Q: The target is FAD assembly factor SdhE from Hyphomicrobiales: MTGTTRSSADLEPRRRKALIRSWRRGTREMDLVLGGFADSHLESFSPSEMDEFERILALPDTDLLPWITGKVAPPPEVESPLFEQIRTFCANGIE

The starting nanobody, numbered sequentially along its chain, is: QVQLQESGGGLVQAGGSLRLSCAASGTKVNPGIMGWYRQAPGKERELVAGINRKGKTKYADSVKGRFTISRDNAKNTVYLQMNSLKPEDTAVYYCAVDILLFRGDVSSDAYWGQGTQVTVSS

Predicted starting complex, target first:
């Protein structure tokens, strides 16, 4: 089963939209990366983390995936503490 | 880009041991999850073992207790110690980087080395 393991009904509208966008990437890999990360982290984001997460969600997945997996070095403007948390989430192993 | 180079394969008698190595290099030199798959003639490629940078491991049931995966993060190298080898372990062994390895899956973005032959004679 791919898709969120939490109900979006409990989230404010901005966070609910972001959660849906995280799970609707169009590939299994990217759904699991961004959706899985969001399921476990999104509720606790600060406002600045929400801003950064939305920026990441707007980037093309064909660029994001190799940056996140470590196959290609991301450009400096993509690096952020939240991006590193996503990379760490994936590097620890998606279960 | 990550480049993977396997070494350590060869011919060994049943009951013997081999140690495989896989060195990762490239502009992003610290892959999070690395591991080994194998493919015997006429069979599908199957997971053998994987390891993350913190030392968490996953093994196929068929190799638990006989094979040990480890990694040297400073060298970006993973090792597969294969003990008590059996003829059914005969296969080409591929080093891999794949974010779905710990789910027991293979992603469409999996990256593979060239492979190293392991042959276990009876």
């Amino acid at each position: 089963m791919t898709g969120t393991t939490r109900s979006s009904a409990d989230l404010e509208p901005r966070r609910r939209k972001a959660l849906i966008r995280s799970w609707r990437r169009g590939t299994r890999e990217m759904d699991l990366v961004l959706g899985g990360f969001a399921d476990s982290h999104l509720e606790s984001f600060s406002p600045s983390e929400m801003d950064e997460f939305e920026r990441i969600l707007a980037l093309p997945d064909t660029d994001l995936l190799p940056w996140i997996t470590g196959k290609v070095a991301p450009p400096p403007e993509v690096e952020s503490p939240l991006f590193e948390q996503i990379r760490t989430f994936c590097a620890n192993g998606i279960e | 880009q990550v480049q993977l180079q396997e070494s350590g394969g060869g011919l060994v008698q049943a009951g013997g041991s081999l140690r495989l190595s896989c060195a990762a290099s490239g502009t992003k030199v610290n892959p999070g999850i690395m591991g080994w798959y194998r493919q015997a003639p006429g069979k599908e490629r199957e997971l053998v073992a994987g390891i993350n940078r913190k030392g968490k491991t996953k093994y196929a049931d068929s190799v638990k207790g006989r094979f040990t995966i480890s990694r040297d993060n400073a060298k970006n190298t993973v090792y597969l110690q294969m003990n008590s080898l059996k003829p059914e372990d005969t296969a080409v062994y591929y080093c891999a980087v794949d974010i779905l390895l710990f789910r027991g899956d293979v992603s469409s973005d999996a990256y593979w080395g060239q492979g190293t032959q392991v042959t276990v004679s009876s």

A: All structures here are computed rather than measured, so every effect on binding is a prediction.

Q: What does F102L do in the binder's CDR3?

A: It is predicted to bind worse. F102 rests against target G93, whereas leucine only grazes N92 and G93. Despite new contacts elsewhere, the result suggests that a flat ring suits the exposed backbone at this glycine. The starting design remains the template.

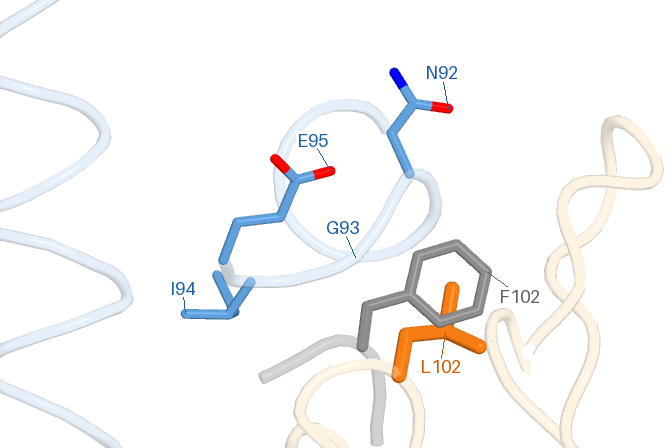
F102L beside target N92, G93, I94 and E95, with the old side chain gray, the new one orange and target residues blue. The close-ups each come from a single predicted structure, whose polar contacts are dashed; the discussion ignores those that don't recur across predictions.

Q: What about K28D in CDR1 with F102T?

A: This candidate is predicted to bind far worse. Binder position 28 skims target A73 with either side chain, while the small threonine gives up the packing against target G93. That loss may matter, but the two changes cannot be separated.

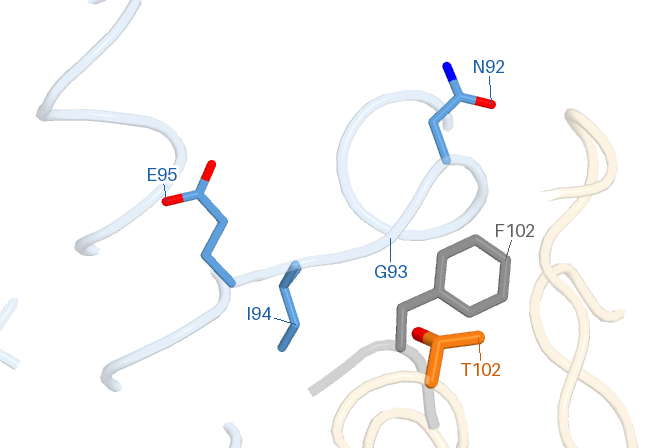
F102T with target N92, G93, I94 and E95.

Q: And T27S in CDR1 with L100G in CDR3?

A: The pair is predicted to bind worse. S27 comes just within reach of target A73, and glycine removes L100's light contact with target R28 and L32. Glycine may also loosen the loop, though either change could be responsible.

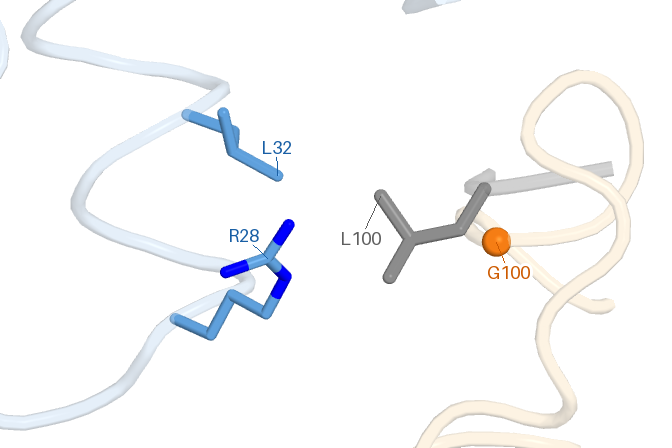
L100G with target R28 and L32.

Q: How does P31N in CDR1 fare?

A: Predicted binding is about the same. Proline has no stable contact, and asparagine only brushes target A91. Binder R53 gains hydrogen bonds to target T88 and A91 without evident benefit, so the template stays.

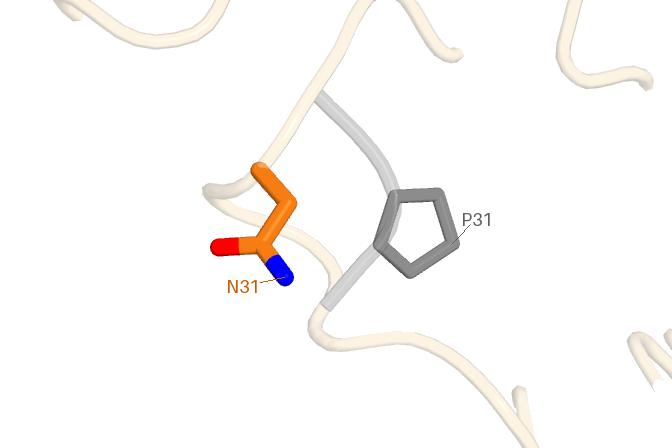
P31N, with the old binder laid onto the new pose and no target residue close enough to draw.

Q: What happens with K28R and F102H?

A: The candidate is predicted to bind far worse. It has no reliable placement on the target, so its contacts cannot be read. K28R keeps the charge, which makes the more polar ring facing target G93 the likelier, but unproven, cause.

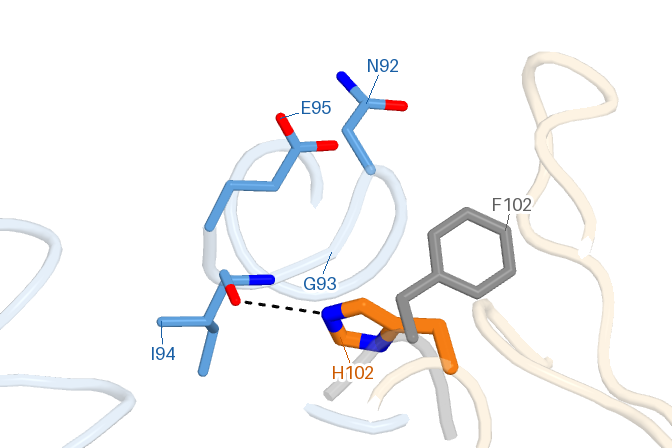
F102H with target N92, G93, I94 and E95.

Q: What about P31F with K56R in CDR2?

A: This pair is predicted to bind better and becomes the template. F31, like the proline, finds no steady partner. R56 keeps the salt bridge to target E95 and adds hydrogen bonds to the backbone of N92 and G93, as arginine's several donors allow. Binder K58 also pairs with target E95, and binder I33 and I99 gain packing. The contacts point toward R56, although neither change appears alone.

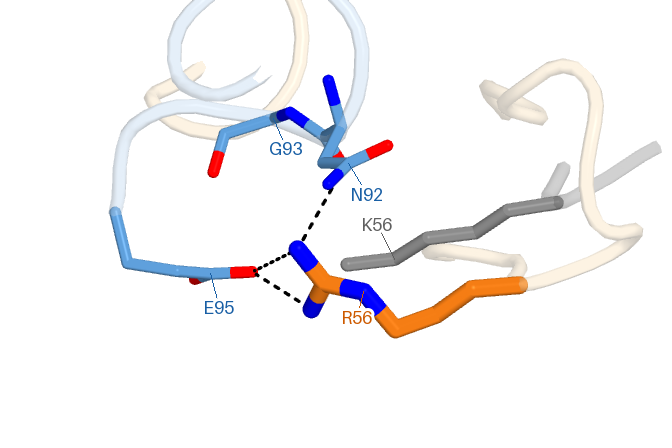
K56R with target N92, G93 and E95.

Q: How does F102L do on this template?

A: Again it is predicted to bind worse. The ring lies against target G93 and E95, while leucine makes only glancing contact with N92, G93 and I94. Binder K58 also loses its salt bridge.

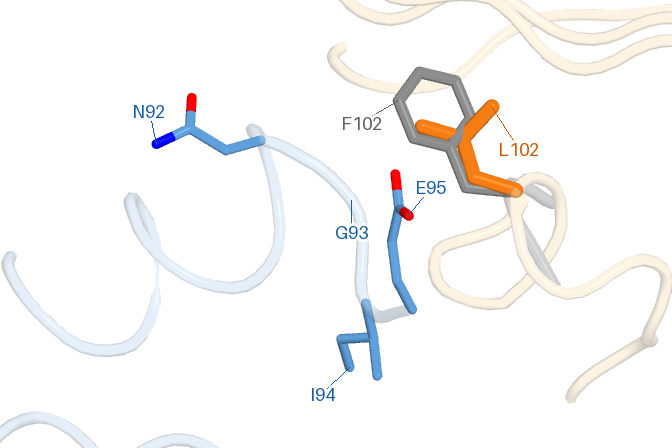
F102L with target N92, G93, I94 and E95.

Q: And F102L together with D109Y, also in CDR3?

A: Together they are predicted to bind far worse. L102 holds target G93 but loses E95, as does binder K58. Tyrosine reaches target P66 but gives up D109's hydrogen bond to target T69 and salt bridge to K71.

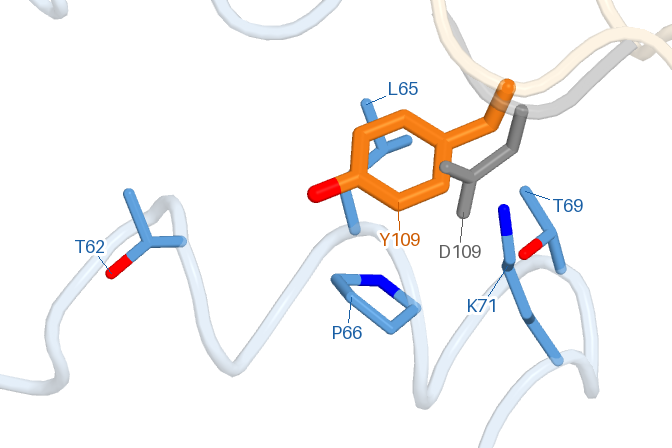
D109Y with target T62, L65, P66, T69 and K71.

Q: What does D109Y do alone?

A: It is predicted to bind worse. Tyrosine keeps the packing against target L65, T69 and K71 and adds P66, but that apparently cannot replace the salt bridge and hydrogen bond. Each half of the previous pair thus carries its own cost.

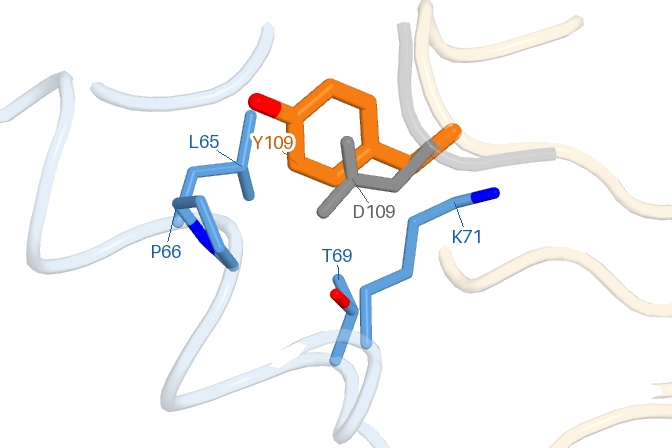
D109Y with target L65, P66, T69 and K71.

Q: What about F102K?

A: This candidate is predicted to bind far worse, and no dependable pose emerges. A flexible, charged chain is presumably a poor substitute for the ring against target G93, even with acidic E95 nearby.

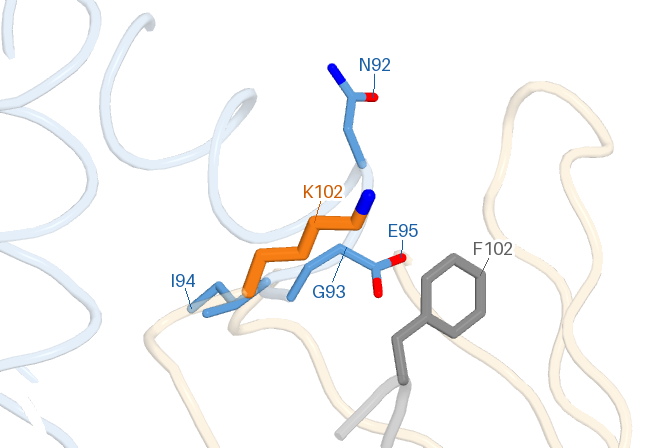
F102K laid onto the earlier design's pose, with target N92, G93, I94 and E95.

Q: How about K28S with R103L in CDR3?

A: The pair is predicted to bind worse. S28 loses only faint contacts with target G70 and R87. L103 still meets target I94 and E95 and removes a like charge near target R28, but loses the packing against L32 and the hydrogen bond to E95's backbone. Those losses may outweigh the relief, though K28S could contribute.

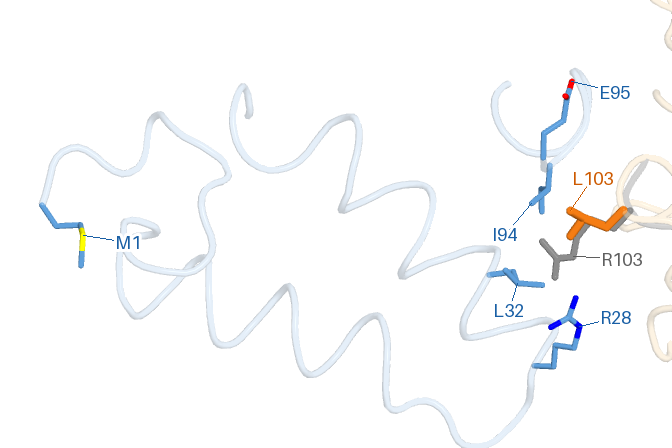
R103L with target M1, R28, L32, I94 and E95.

Q: What does I33V do in CDR1?

A: It is predicted to bind better, and V33 joins the template. Isoleucine presses against target A91, N92 and G93, which the shorter valine only skims. Meanwhile binder I99 gains packing and a backbone hydrogen bond with target I94, and binder N30 meets target A91. Trimming the side chain may let the target's tail settle against CDR3.

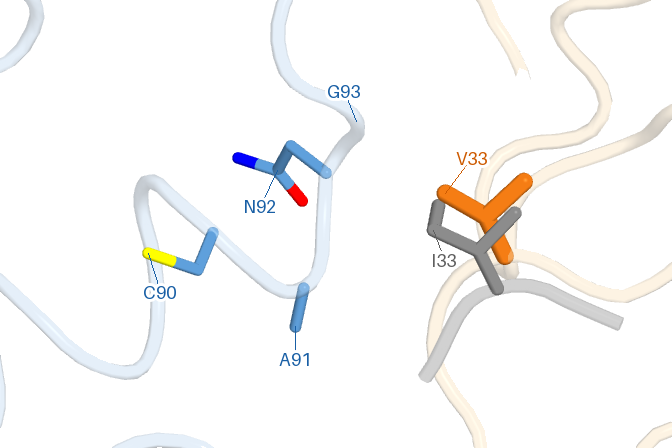
I33V with target C90, A91, N92 and G93.

Q: And L100R with F102L?

A: This candidate is predicted to bind far worse, with no trustworthy placement. In the template, L100 sits against target E29, L32 and I94. A charge may fit that largely nonpolar patch badly, adding to the cost seen earlier for F102L.

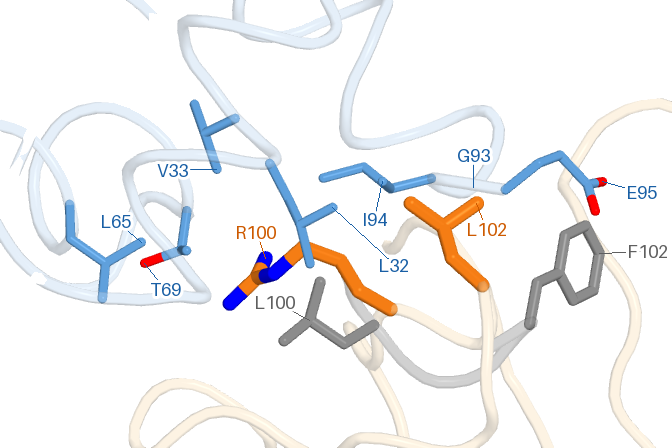
F102L and L100R laid onto the earlier design's pose, with target residues including L32, G93, I94 and E95.

Q: What about L100H with D105L, both in CDR3?

A: They are predicted to bind far worse, and the pose is uncertain. Histidine brings polarity to L100's patch, while leucine cannot form D105's salt bridge to target R28. Either could explain the drop.

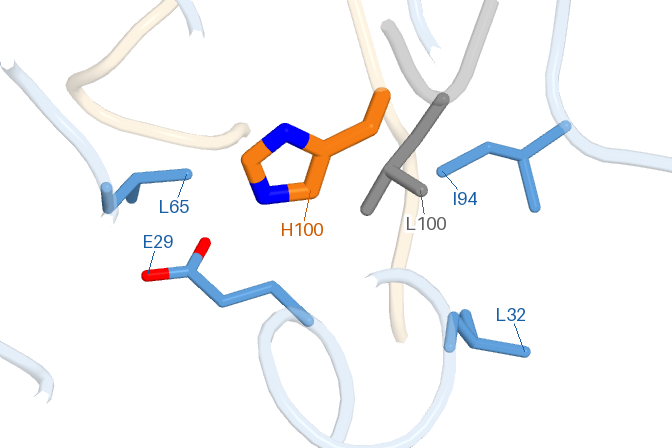
L100H laid onto the earlier design's pose, with target E29, L32, L65 and I94.

Q: How do G32F in CDR1 and I99F in CDR3 fare?

A: The pair is predicted to bind far worse. F32 trades a faint touch on target A91 for packing against G70. F99 keeps isoleucine's contacts with target T69, C90 and I94 and adds E29, V33 and L65. However, the pose shifts, and binder N30, L100 and F102 each lose packing, suggesting too much bulk.

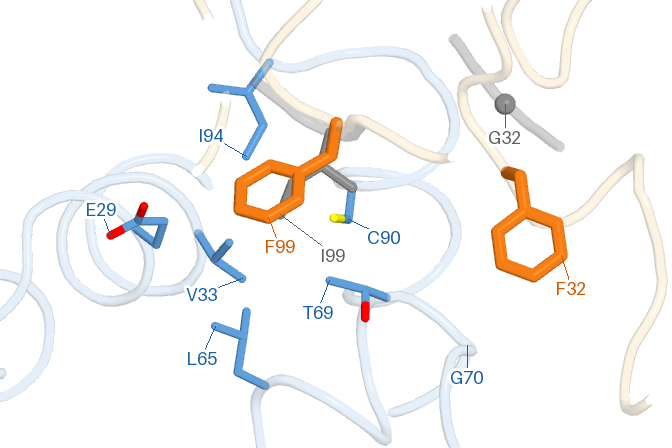
I99F and G32F with target E29, V33, L65, T69, G70, C90 and I94.

Q: What does Y111K do at the end of CDR3?

A: Predicted binding is essentially unchanged, and the template stays. Both side chains merely graze target K71, so the position seems peripheral.

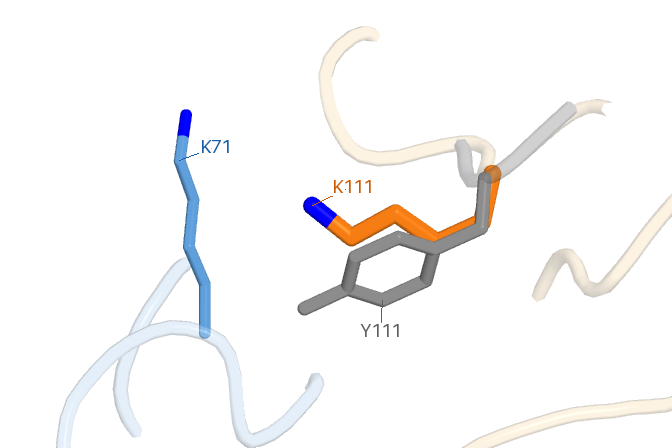
Y111K with target K71.

Q: And G32A with Y111R?

A: This candidate is predicted to bind about as well as the template and is not kept. A32 still only brushes target A91, while R111 now leans on target K71. Binder F31 gains packing against target R87, T88 and A91, perhaps offsetting losses at binder N30, L100 and F102.

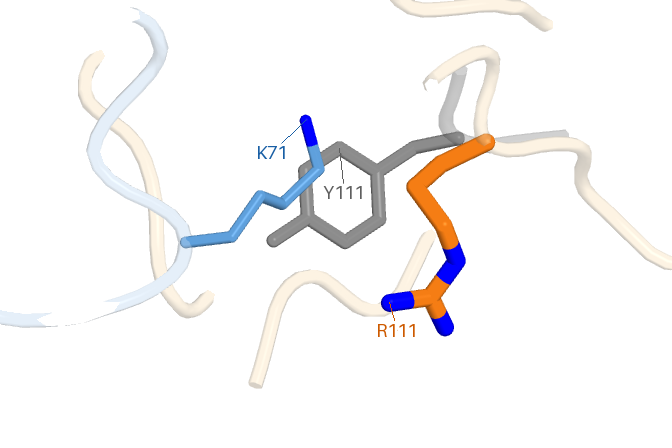
Y111R with target K71.

Q: What about I99E with F102A?

A: The pair is predicted to bind far worse and has no reliable pose. Glutamate puts a charge where isoleucine meets target T69, C90 and I94, and alanine removes the ring over target G93. Both plausibly hurt.

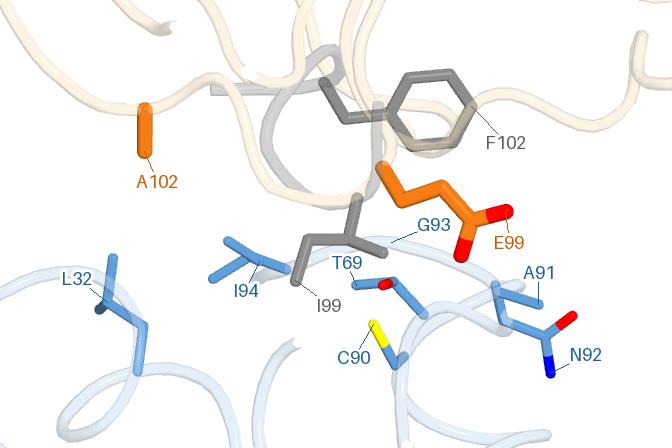
I99E and F102A with target residues including T69, C90, G93 and I94.

Q: How does F102M fare?

A: It is predicted to bind worse. Methionine only skims target G93, I94 and E95, where the ring packs against G93 and E95. Being nonpolar is apparently not enough here.

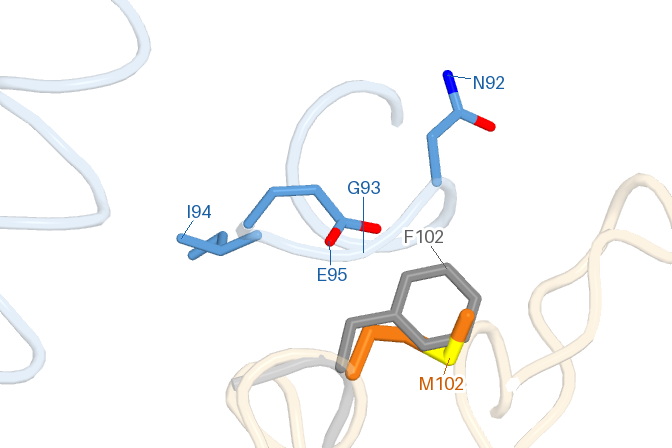
F102M with target N92, G93, I94 and E95.

Q: Which design comes out best overall?

A: The template carrying P31F, I33V and K56R, which is predicted to bind far better than the start and has a confidently modelled interface: QVQLQESGGGLVQAGGSLRLSCAASGTKVNFGVMGWYRQAPGKERELVAGINRKGRTKYADSVKGRFTISRDNAKNTVYLQMNSLKPEDTAVYYCAVDILLFRGDVSSDAYWGQGTQVTVSS

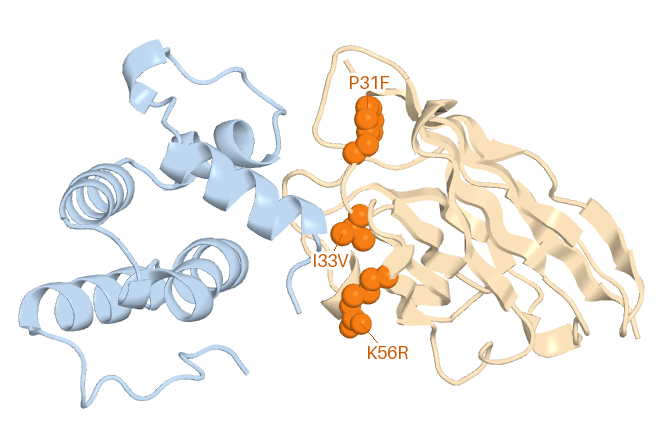
The final complex, with the target pale blue, the binder pale orange and side chains that differ from the start as orange spheres.

Q: What does this target want from a binder?

A: The predictions favor a CDR3 that holds the target's C-terminal stretch with nonpolar side chains: I99 against target C90 and I94, L100 against target L32 and I94, and F102 over target G93 and E95. Every candidate that replaces that phenylalanine fares worse.

Around this core they favor matched polar groups. Binder D109 pairs with target K71 and T69, binder D105 with R28, and binder R56 with E95. Hydrogen bonds link binder S108 to target E29, and binder N30, N52 and R103 to the target backbone. Of these polar residues, only D109 is tested by a lone change.

In CDR1 they favor valine over isoleucine at position 33, while binder positions 31 and 111 appear tolerant. They disfavor losing the aspartate at 109 and, on the evidence of paired changes, placing charges at 99 or 100 or large rings at both 32 and 99.